# Substitutions in a minibinder against a Mameliella protein

The target is the acetyltransferase and methyltransferase-like protein from Mameliella.

Target sequence: MTGFATERLRVTPWEAALNDPASRPALEKRLAQILTPPVLQPLPPSVQLDETEKRIANWIAARRAVSDVWLVETDGILIGLLMLFSYPEGDENCAHLGYLFAEEAWGKGYATELVQGLVAHLDGTARITLLAGVDRSNPASARVLEKSGFRPDPETTSADTLRFRRSPP

Starting binder sequence: SVDYFKILKQIDMKPMKEVVLSMPKNLTFDEGYEEFQKSPDYKRLKKETKKKVKKFNLTEEELEIVLYLQFQVMFDYYN

Predicted complex (target, then binder):
């Protein structure tokens, strides 16, 4: 897994920081600050925090089990995560795309910058079909995906969720 | 220890996607997984997956974790 950069973002795999005892506690502390109820509310039940003393470590382990995860930083400050779960589906390689940002990072165009940077990065390195879901109440996010080359996927779209796919070039 | 993510990346997820898409949309994760475990699809997909991941020589418990994670990924996305 490789990282990439955009105008404002540095996007690096989290594994090195997770495996370094010197950096792991600070990362967990920062994730606890990022994973607030507003940030978690729109995420699936399996991505929620539990109520135990080890909730951040458990959350990290749960994400590592099913996804590749990158730290999203600006000016050396962690402000979000990018998550991809890659798998074969018939003859295609597919990946579910997820991301989240700290509340203080909202409304600054970081999601658009991240998705466009990811697409540019993947097109140079892999043939992957990207899949993403957007709450129907969030048309700005749908516009981000459409501007990044995603098309609606009506066969999997539901009453609450618009679904999109982007085929590799 | 077993690297479940490496294993999951090698399994065709289309059968599990089809199972999840056929389920009612109003189920919780726990309800959905319970319904899946009771269905003929569980035994069928377990057998198919065991063949596909034979080289990893998984225990029965480890294979069931693989199925759980497959279901979780598809359920989380398609709900």
């Amino acid at each position: 897994m490789t990282g990439f950069a955009t105008e404002r973002l540095r996007v690096t795999p989290w594994e090195a920081a997770l495996n370094d005892p010197a950096s792991r506690p600070a990362l967990e502390k920062r994730l606890a600050q990022i994973l607030t109820p507003p940030v978690l509310q729109p995420l699936p039940p399996s991505v929620q925090l539990d109520e135990t003393e080890k909730r951040i470590a458990n959350w990290i382990a749960a994400r590592r089990a099913v996804s590749d995860v990158w730290l999203v930083e600006t000016d050396g400050i962690l402000i979000g995560l990018l998550m991809l779960f890659s798998y074969p589906e018939g003859d295609e390689n597919c990946a579910h795309l997820g991301y989240l940002f700290a509340e203080e990072a909202w409304g600054k165009g970081y999601a658009t910058e991240l998705v466009q940077g990811l697409v540019a990065h993947l097109d140079g390195t892999a043939r992957i079909t990207l899949l993403a879901g957007v709450d129907r109440s969030n048309p700005a996010s749908a516009r981000v995906l459409e501007k990044s080359g995603f098309r609606p996927d009506p066969e999997t779209t539901s009453a609450d969720t618009l679904r999109f796919r982007r085929s590799p070039p | 220890s077993v690297d479940y993510f490496k294993i999951l990346k090698q399994i065709d997820m289309k059968p599990m996607k089809e199972v999840v898409l056929s389920m009612p949309k109003n189920l919780t994760f726990d309800e959905g997984y319970e319904e899946f475990q009771k269905s003929p699809d569980y035994k069928r997909l377990k057998k198919e997956t065991k063949k596909k991941v034979k080289k990893f020589n998984l225990t029965e418990e480890e294979l069931e974790i693989v199925l759980y994670l497959q279901f979780q990924v598809m359920f989380d996305y398609y709900n």

Every structure and binding effect described here is predicted by computation, not measured.

## Design 1: F5M, D12N and Y78V

With F5M, D12N and Y78V, the binder ranks lower than the start, which remains the working design. In helix 1, M5 lacks the contacts F5 makes with target A65 and F85. In helix 5, V78 keeps a backbone hydrogen bond to target R163 but loses tyrosine's packing against that residue and T156. Loop residue N12 adds a contact with target E89. Lost aromatic packing may explain the drop, though no substitution is isolated.

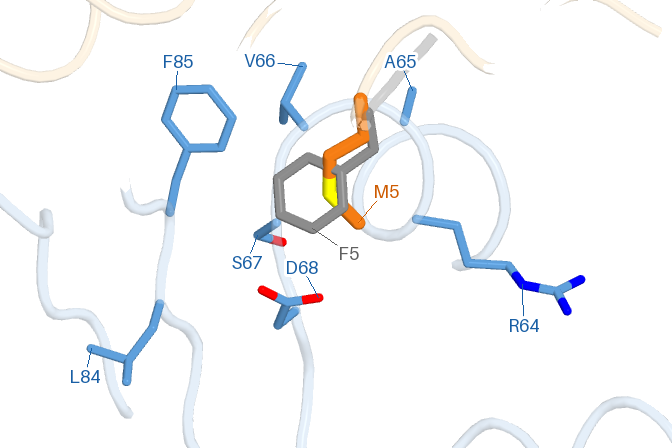
F5M near target V66, D68 and F85, with the old side chain in gray, the new in orange and target residues in blue. Each close-up shows one of several predicted models, with close polar atoms joined by dashes; only those that persist from model to model count as bonds in the text.

## Design 2: L8M and V73K

Pairing L8M with V73K leaves the rank about the same, and neither is kept. In helix 1, M8 still rests on target F85, while K73 in helix 5 meets target V66 and F85 as valine does. Lysine's charge sits at the end of a hydrocarbon chain, which may supply the packing needed here.

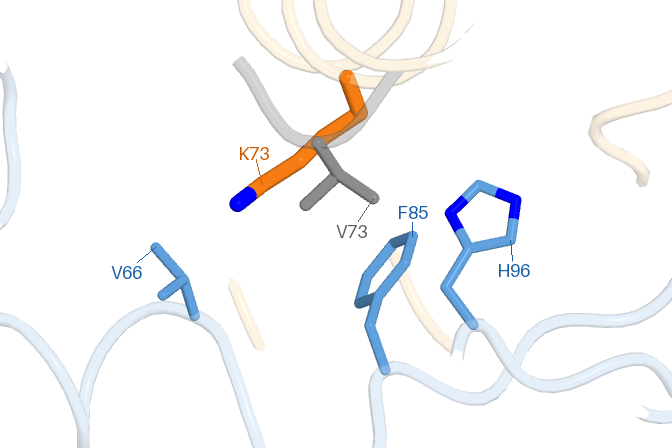
V73K with target V66, F85 and H96.

## Design 3: S22K

S22K ranks about level with the working design and is set aside. Neither serine nor lysine at this helix 2 position makes lasting contact with the target. Some contacts shift elsewhere, including those around target H96, with no evident net effect.

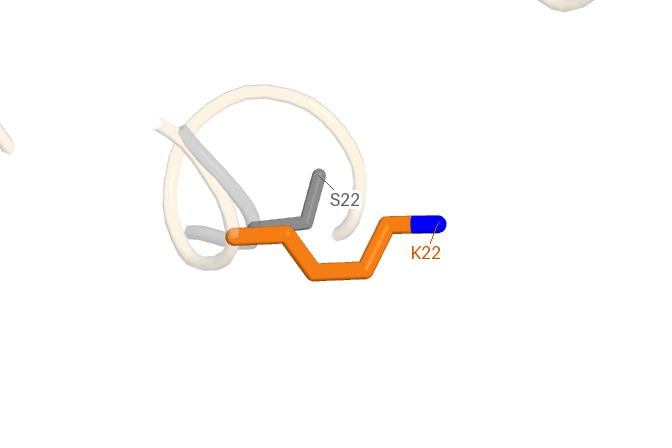
S22K, with no target residue near enough to draw.

## Design 4: Y77F

Y77F ranks higher and becomes the working design. In helix 5, either ring lies against target H96, L131, A132 and R163, and the backbone hydrogen bond to R163 persists. Removing the hydroxyl sacrifices a hydrogen bond to the A132 backbone. Elsewhere, binder D12 gains contact with target E89, and binder L21 with target T156.

A hydroxyl must shed water to enter an interface, and one hydrogen bond does not always repay that cost. This may be why the partly nonpolar site favors phenylalanine.

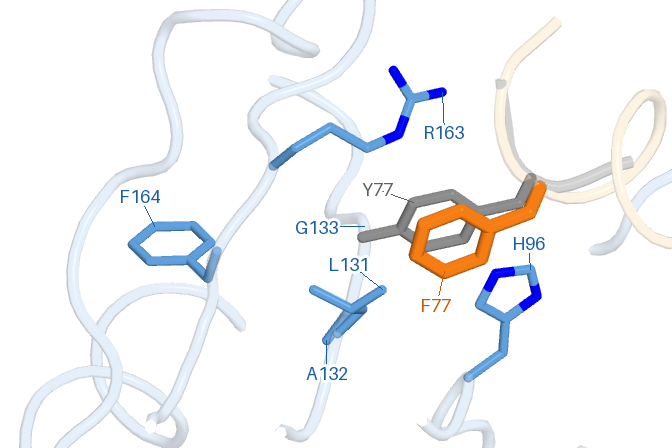
Y77F among target H96, L131, A132 and R163.

## Design 5: M74F

Adding M74F gives a design that ranks lower, so methionine stays. Both side chains reach from helix 5 to target Y87 and H96, but the contacts just gained by binder D12 and L21 disappear. The local contacts do not explain the drop; perhaps the rigid ring fits poorly among its present neighbors.

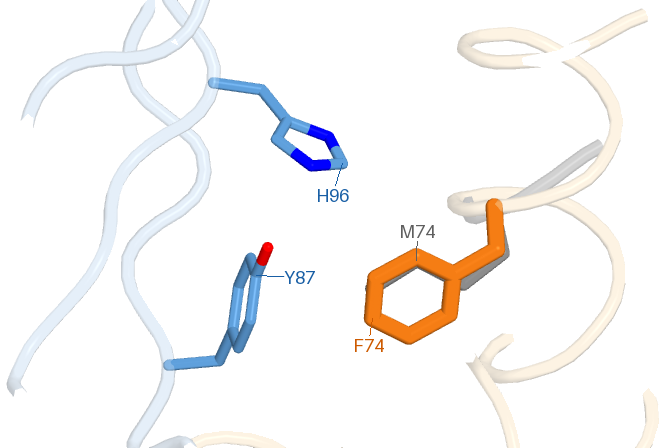
M74F beside target Y87 and H96.

## Design 6: F5K, I11V and V20I

Together, F5K, I11V and V20I rank higher, and all three enter the working design. K5 gives up phenylalanine's contact with target F85 but stays against V66 and S67. It also forms a salt bridge with target D68 and hydrogen bonds to the backbones of A65 and S67. Binder L8 now reaches target V66.

Loop position 11 only grazes the target before and after, and position 20 in helix 2 has no stable contact. Placing a positive charge beside an aspartate is therefore a plausible source of the gain, but K5 is not tested alone.

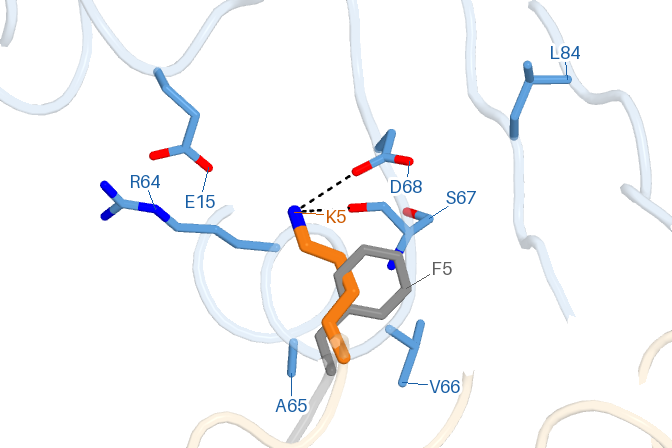
F5K with target A65, V66, S67 and D68.

## Design 7: K14H, D76T and F77I

The combination of K14H, D76T and F77I ranks lower and is dropped. H14 in helix 2 keeps contact with target E89 and adds a hydrogen bond to it. Like aspartate, T76 touches target P44 and hydrogen bonds to S46. I77 retains target H96 but loses F85, which the ring reaches in the working design. A smaller, branched side chain may fill this site less well, although the other substitutions could contribute.

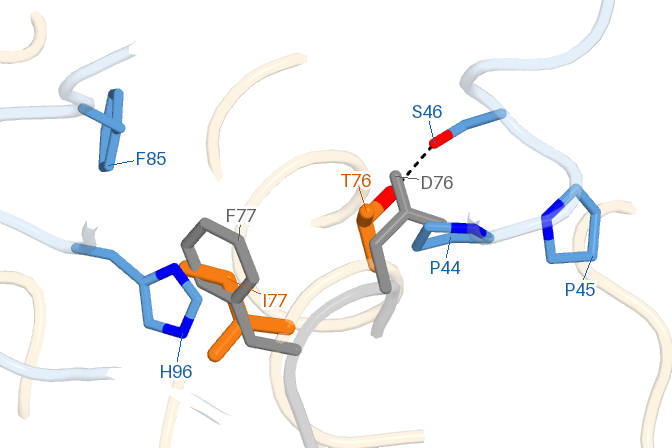
F77I and D76T with target P44, S46, F85 and H96.

## Design 8: M13G and M74F

M13G with M74F ranks higher, and both are carried forward. In helix 2, G13 loses methionine's packing against target F85 and Y87 but keeps the backbone hydrogen bond to P88. F74 covers target F85, Y87 and H96, where M74 in the preceding working design touches only Y87. Binder F77 also regains target L131, A132 and R163.

Compare design 5, where M74F alone ranks lower. Binder positions 13 and 74 face the same aromatic patch, so removing the M13 side chain may make room for the ring. This remains an inference, since M13G is never tried alone and the substitutions from design 6 are also present.

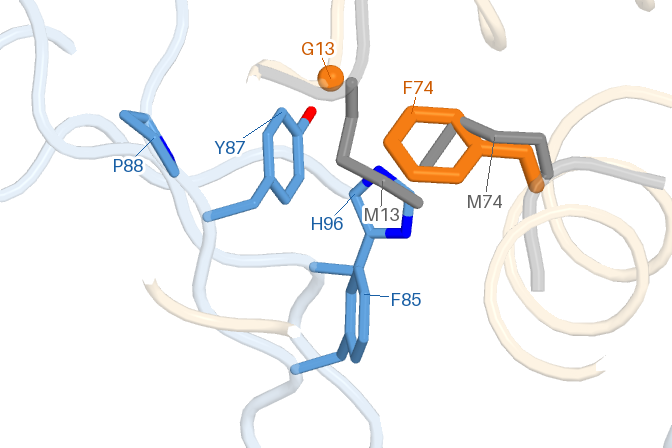
M13G and M74F with target F85, Y87, P88 and H96.

## Design 9: D12F, F74H and F77Q

A design carrying D12F, F74H and F77Q ranks far lower and is discarded. H74 no longer holds any steady contact, and F12 now occupies the patch formed by target F85, Y87 and H96. Q77 hydrogen bonds to target H96 but loses the packing against L131, A132 and R163. Polar side chains seem to be poor replacements for the two helix 5 phenylalanines, even with a new ring supplied by the loop.

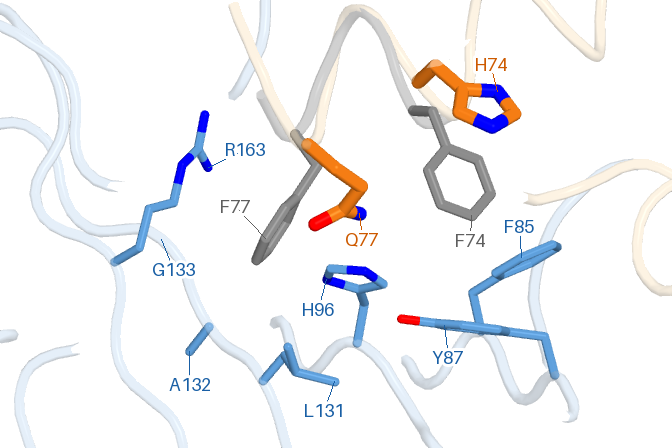
F77Q and F74H with target F85, Y87, H96, L131 and R163.

## Design 10: K5R

After K5R the rank is essentially unchanged, and lysine stays. Arginine preserves the salt bridge to target D68, adds another to E15 and hydrogen bonds to the S67 backbone. Either positive residue appears to serve; the extra polar contacts may gain little because they compete with water.

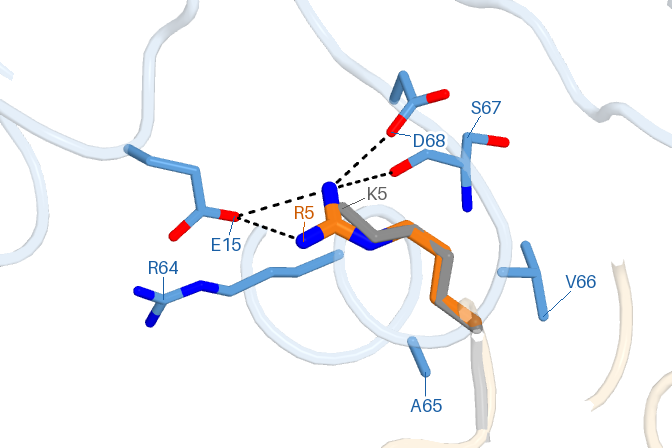
K5R near target E15, S67 and D68.

## Design 11: D12N

D12N ranks about the same, so the working design keeps aspartate. Both residues only brush target P88, E89 and G90, which probably explains why removing the charge matters little.

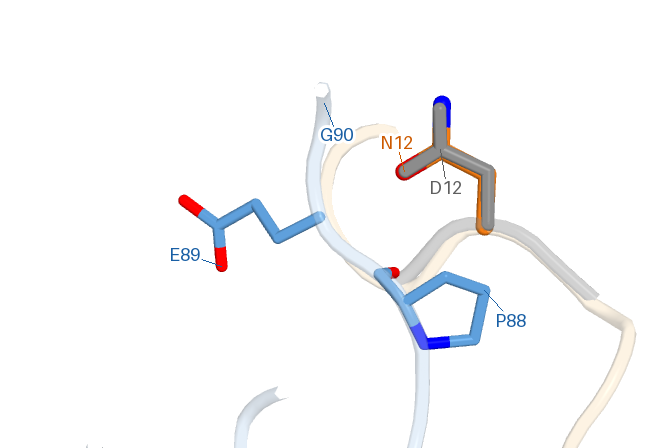
D12N beside target P88, E89 and G90.

## Design 12: P40G

The rank holds about steady with P40G, which is not adopted. Proline and glycine differ greatly in backbone flexibility, but neither engages the target from this position in helix 4.

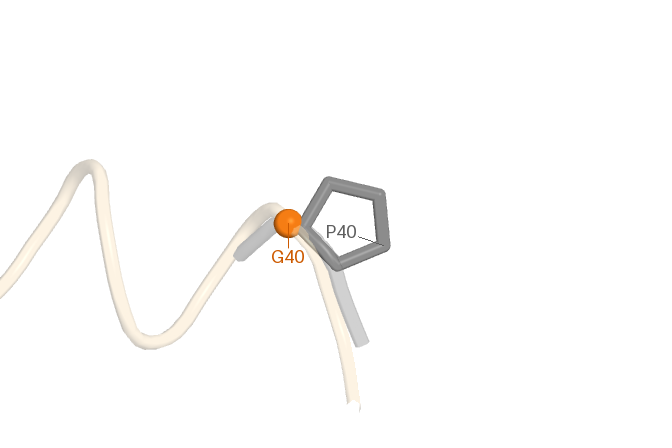
P40G, with no target residue close enough to show.

## Design 13: L8E

L8E ranks lower, and leucine is retained. Leucine lies against target V66 and F85, whereas glutamate keeps only F85. The likely costs are lost packing and a carboxylate placed against a nonpolar surface.

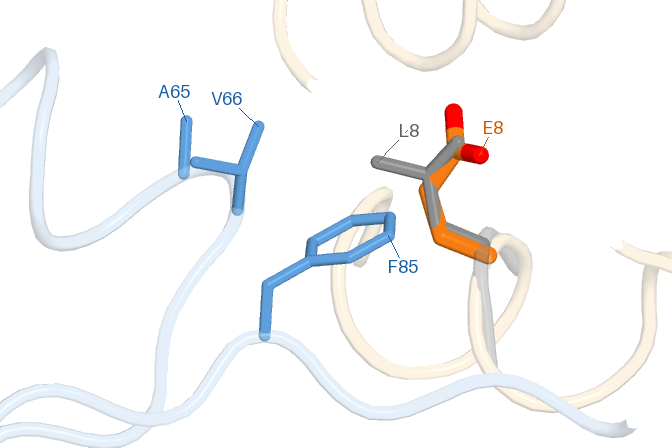
L8E with target A65, V66 and F85.

## Design 14: L8I and L69I

Substituting L8I and L69I together yields a lower rank, leaving the working design as it is. I8 keeps target F85 but loses V66, while I69 in helix 5 still touches V66. Binder K5 also changes its hydrogen bond partners on the target backbone. The loss at position 8 echoes design 13 and suggests that shape matters as well as hydrophobicity, though L69I may share responsibility.

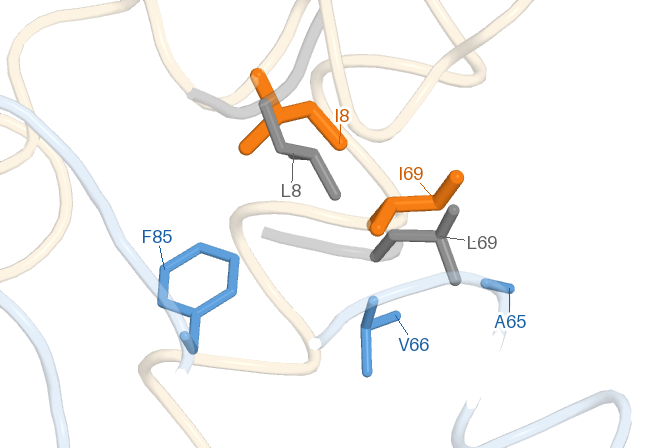
L8I and L69I near target A65, V66 and F85.

## Design 15: K9H, F77N and Y78D

With K9H, F77N and Y78D, the design ranks far lower, and none is kept. H9 in helix 1 loses lysine's salt bridge to target D68. N77 keeps its backbone hydrogen bond to target R163, but its packing shrinks to H96 alone. D78 loses target T156 and scarcely reaches R163, despite their opposite charges. Removing two rings and a salt bridge together probably accounts for the large drop.

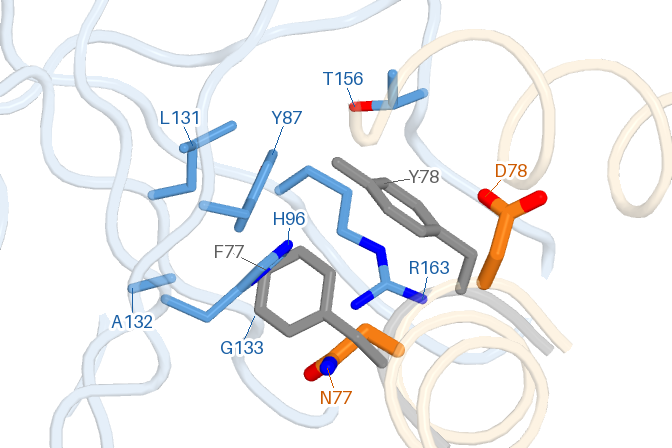
F77N and Y78D with target H96, L131, T156 and R163.

## The final design

The best overall is design 8, which ranks far higher than the start and has a confidently predicted interface. It carries F5K, I11V, M13G, V20I, M74F and Y77F.

Final binder sequence: SVDYKKILKQVDGKPMKEVILSMPKNLTFDEGYEEFQKSPDYKRLKKETKKKVKKFNLTEEELEIVLYLQFQVFFDFYN

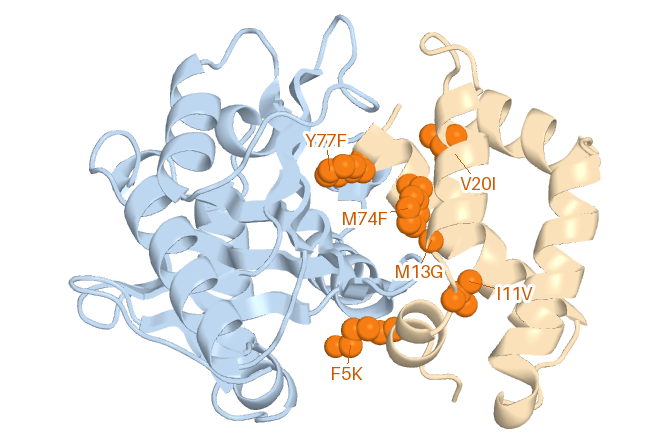
The final complex, with the target in pale blue, the binder in pale orange and side chains that differ from the start as orange spheres.

## What this target wants from a binder

The predictions favor aromatic side chains on binder helix 5. F77, the only gain isolated by a single substitution, sits against target H96, L131, A132 and R163, and binder Y78 covers target T156 and R163. Binder F74 suits target F85, Y87 and H96, but is favored only in the design that also introduces glycine at position 13.

On helix 1, they favor positive residues at positions 5 and 9 facing target D68, with lysine and arginine about equal at 5. Position 8 suits leucine against target V66 and F85, although methionine is tolerated in the starting background. Binder L69 and V73 complete that nonpolar patch, and backbone hydrogen bonds to target P88 and R163 support the interface.

The predictions argue against glutamate at binder position 8 and, less directly, isoleucine there. Designs that put smaller or more polar side chains in place of the rings at 74, 77 or 78 all rank lower, though each includes other substitutions. Single changes at positions 12, 22 and 40, which have little or no target contact, bring no predicted benefit.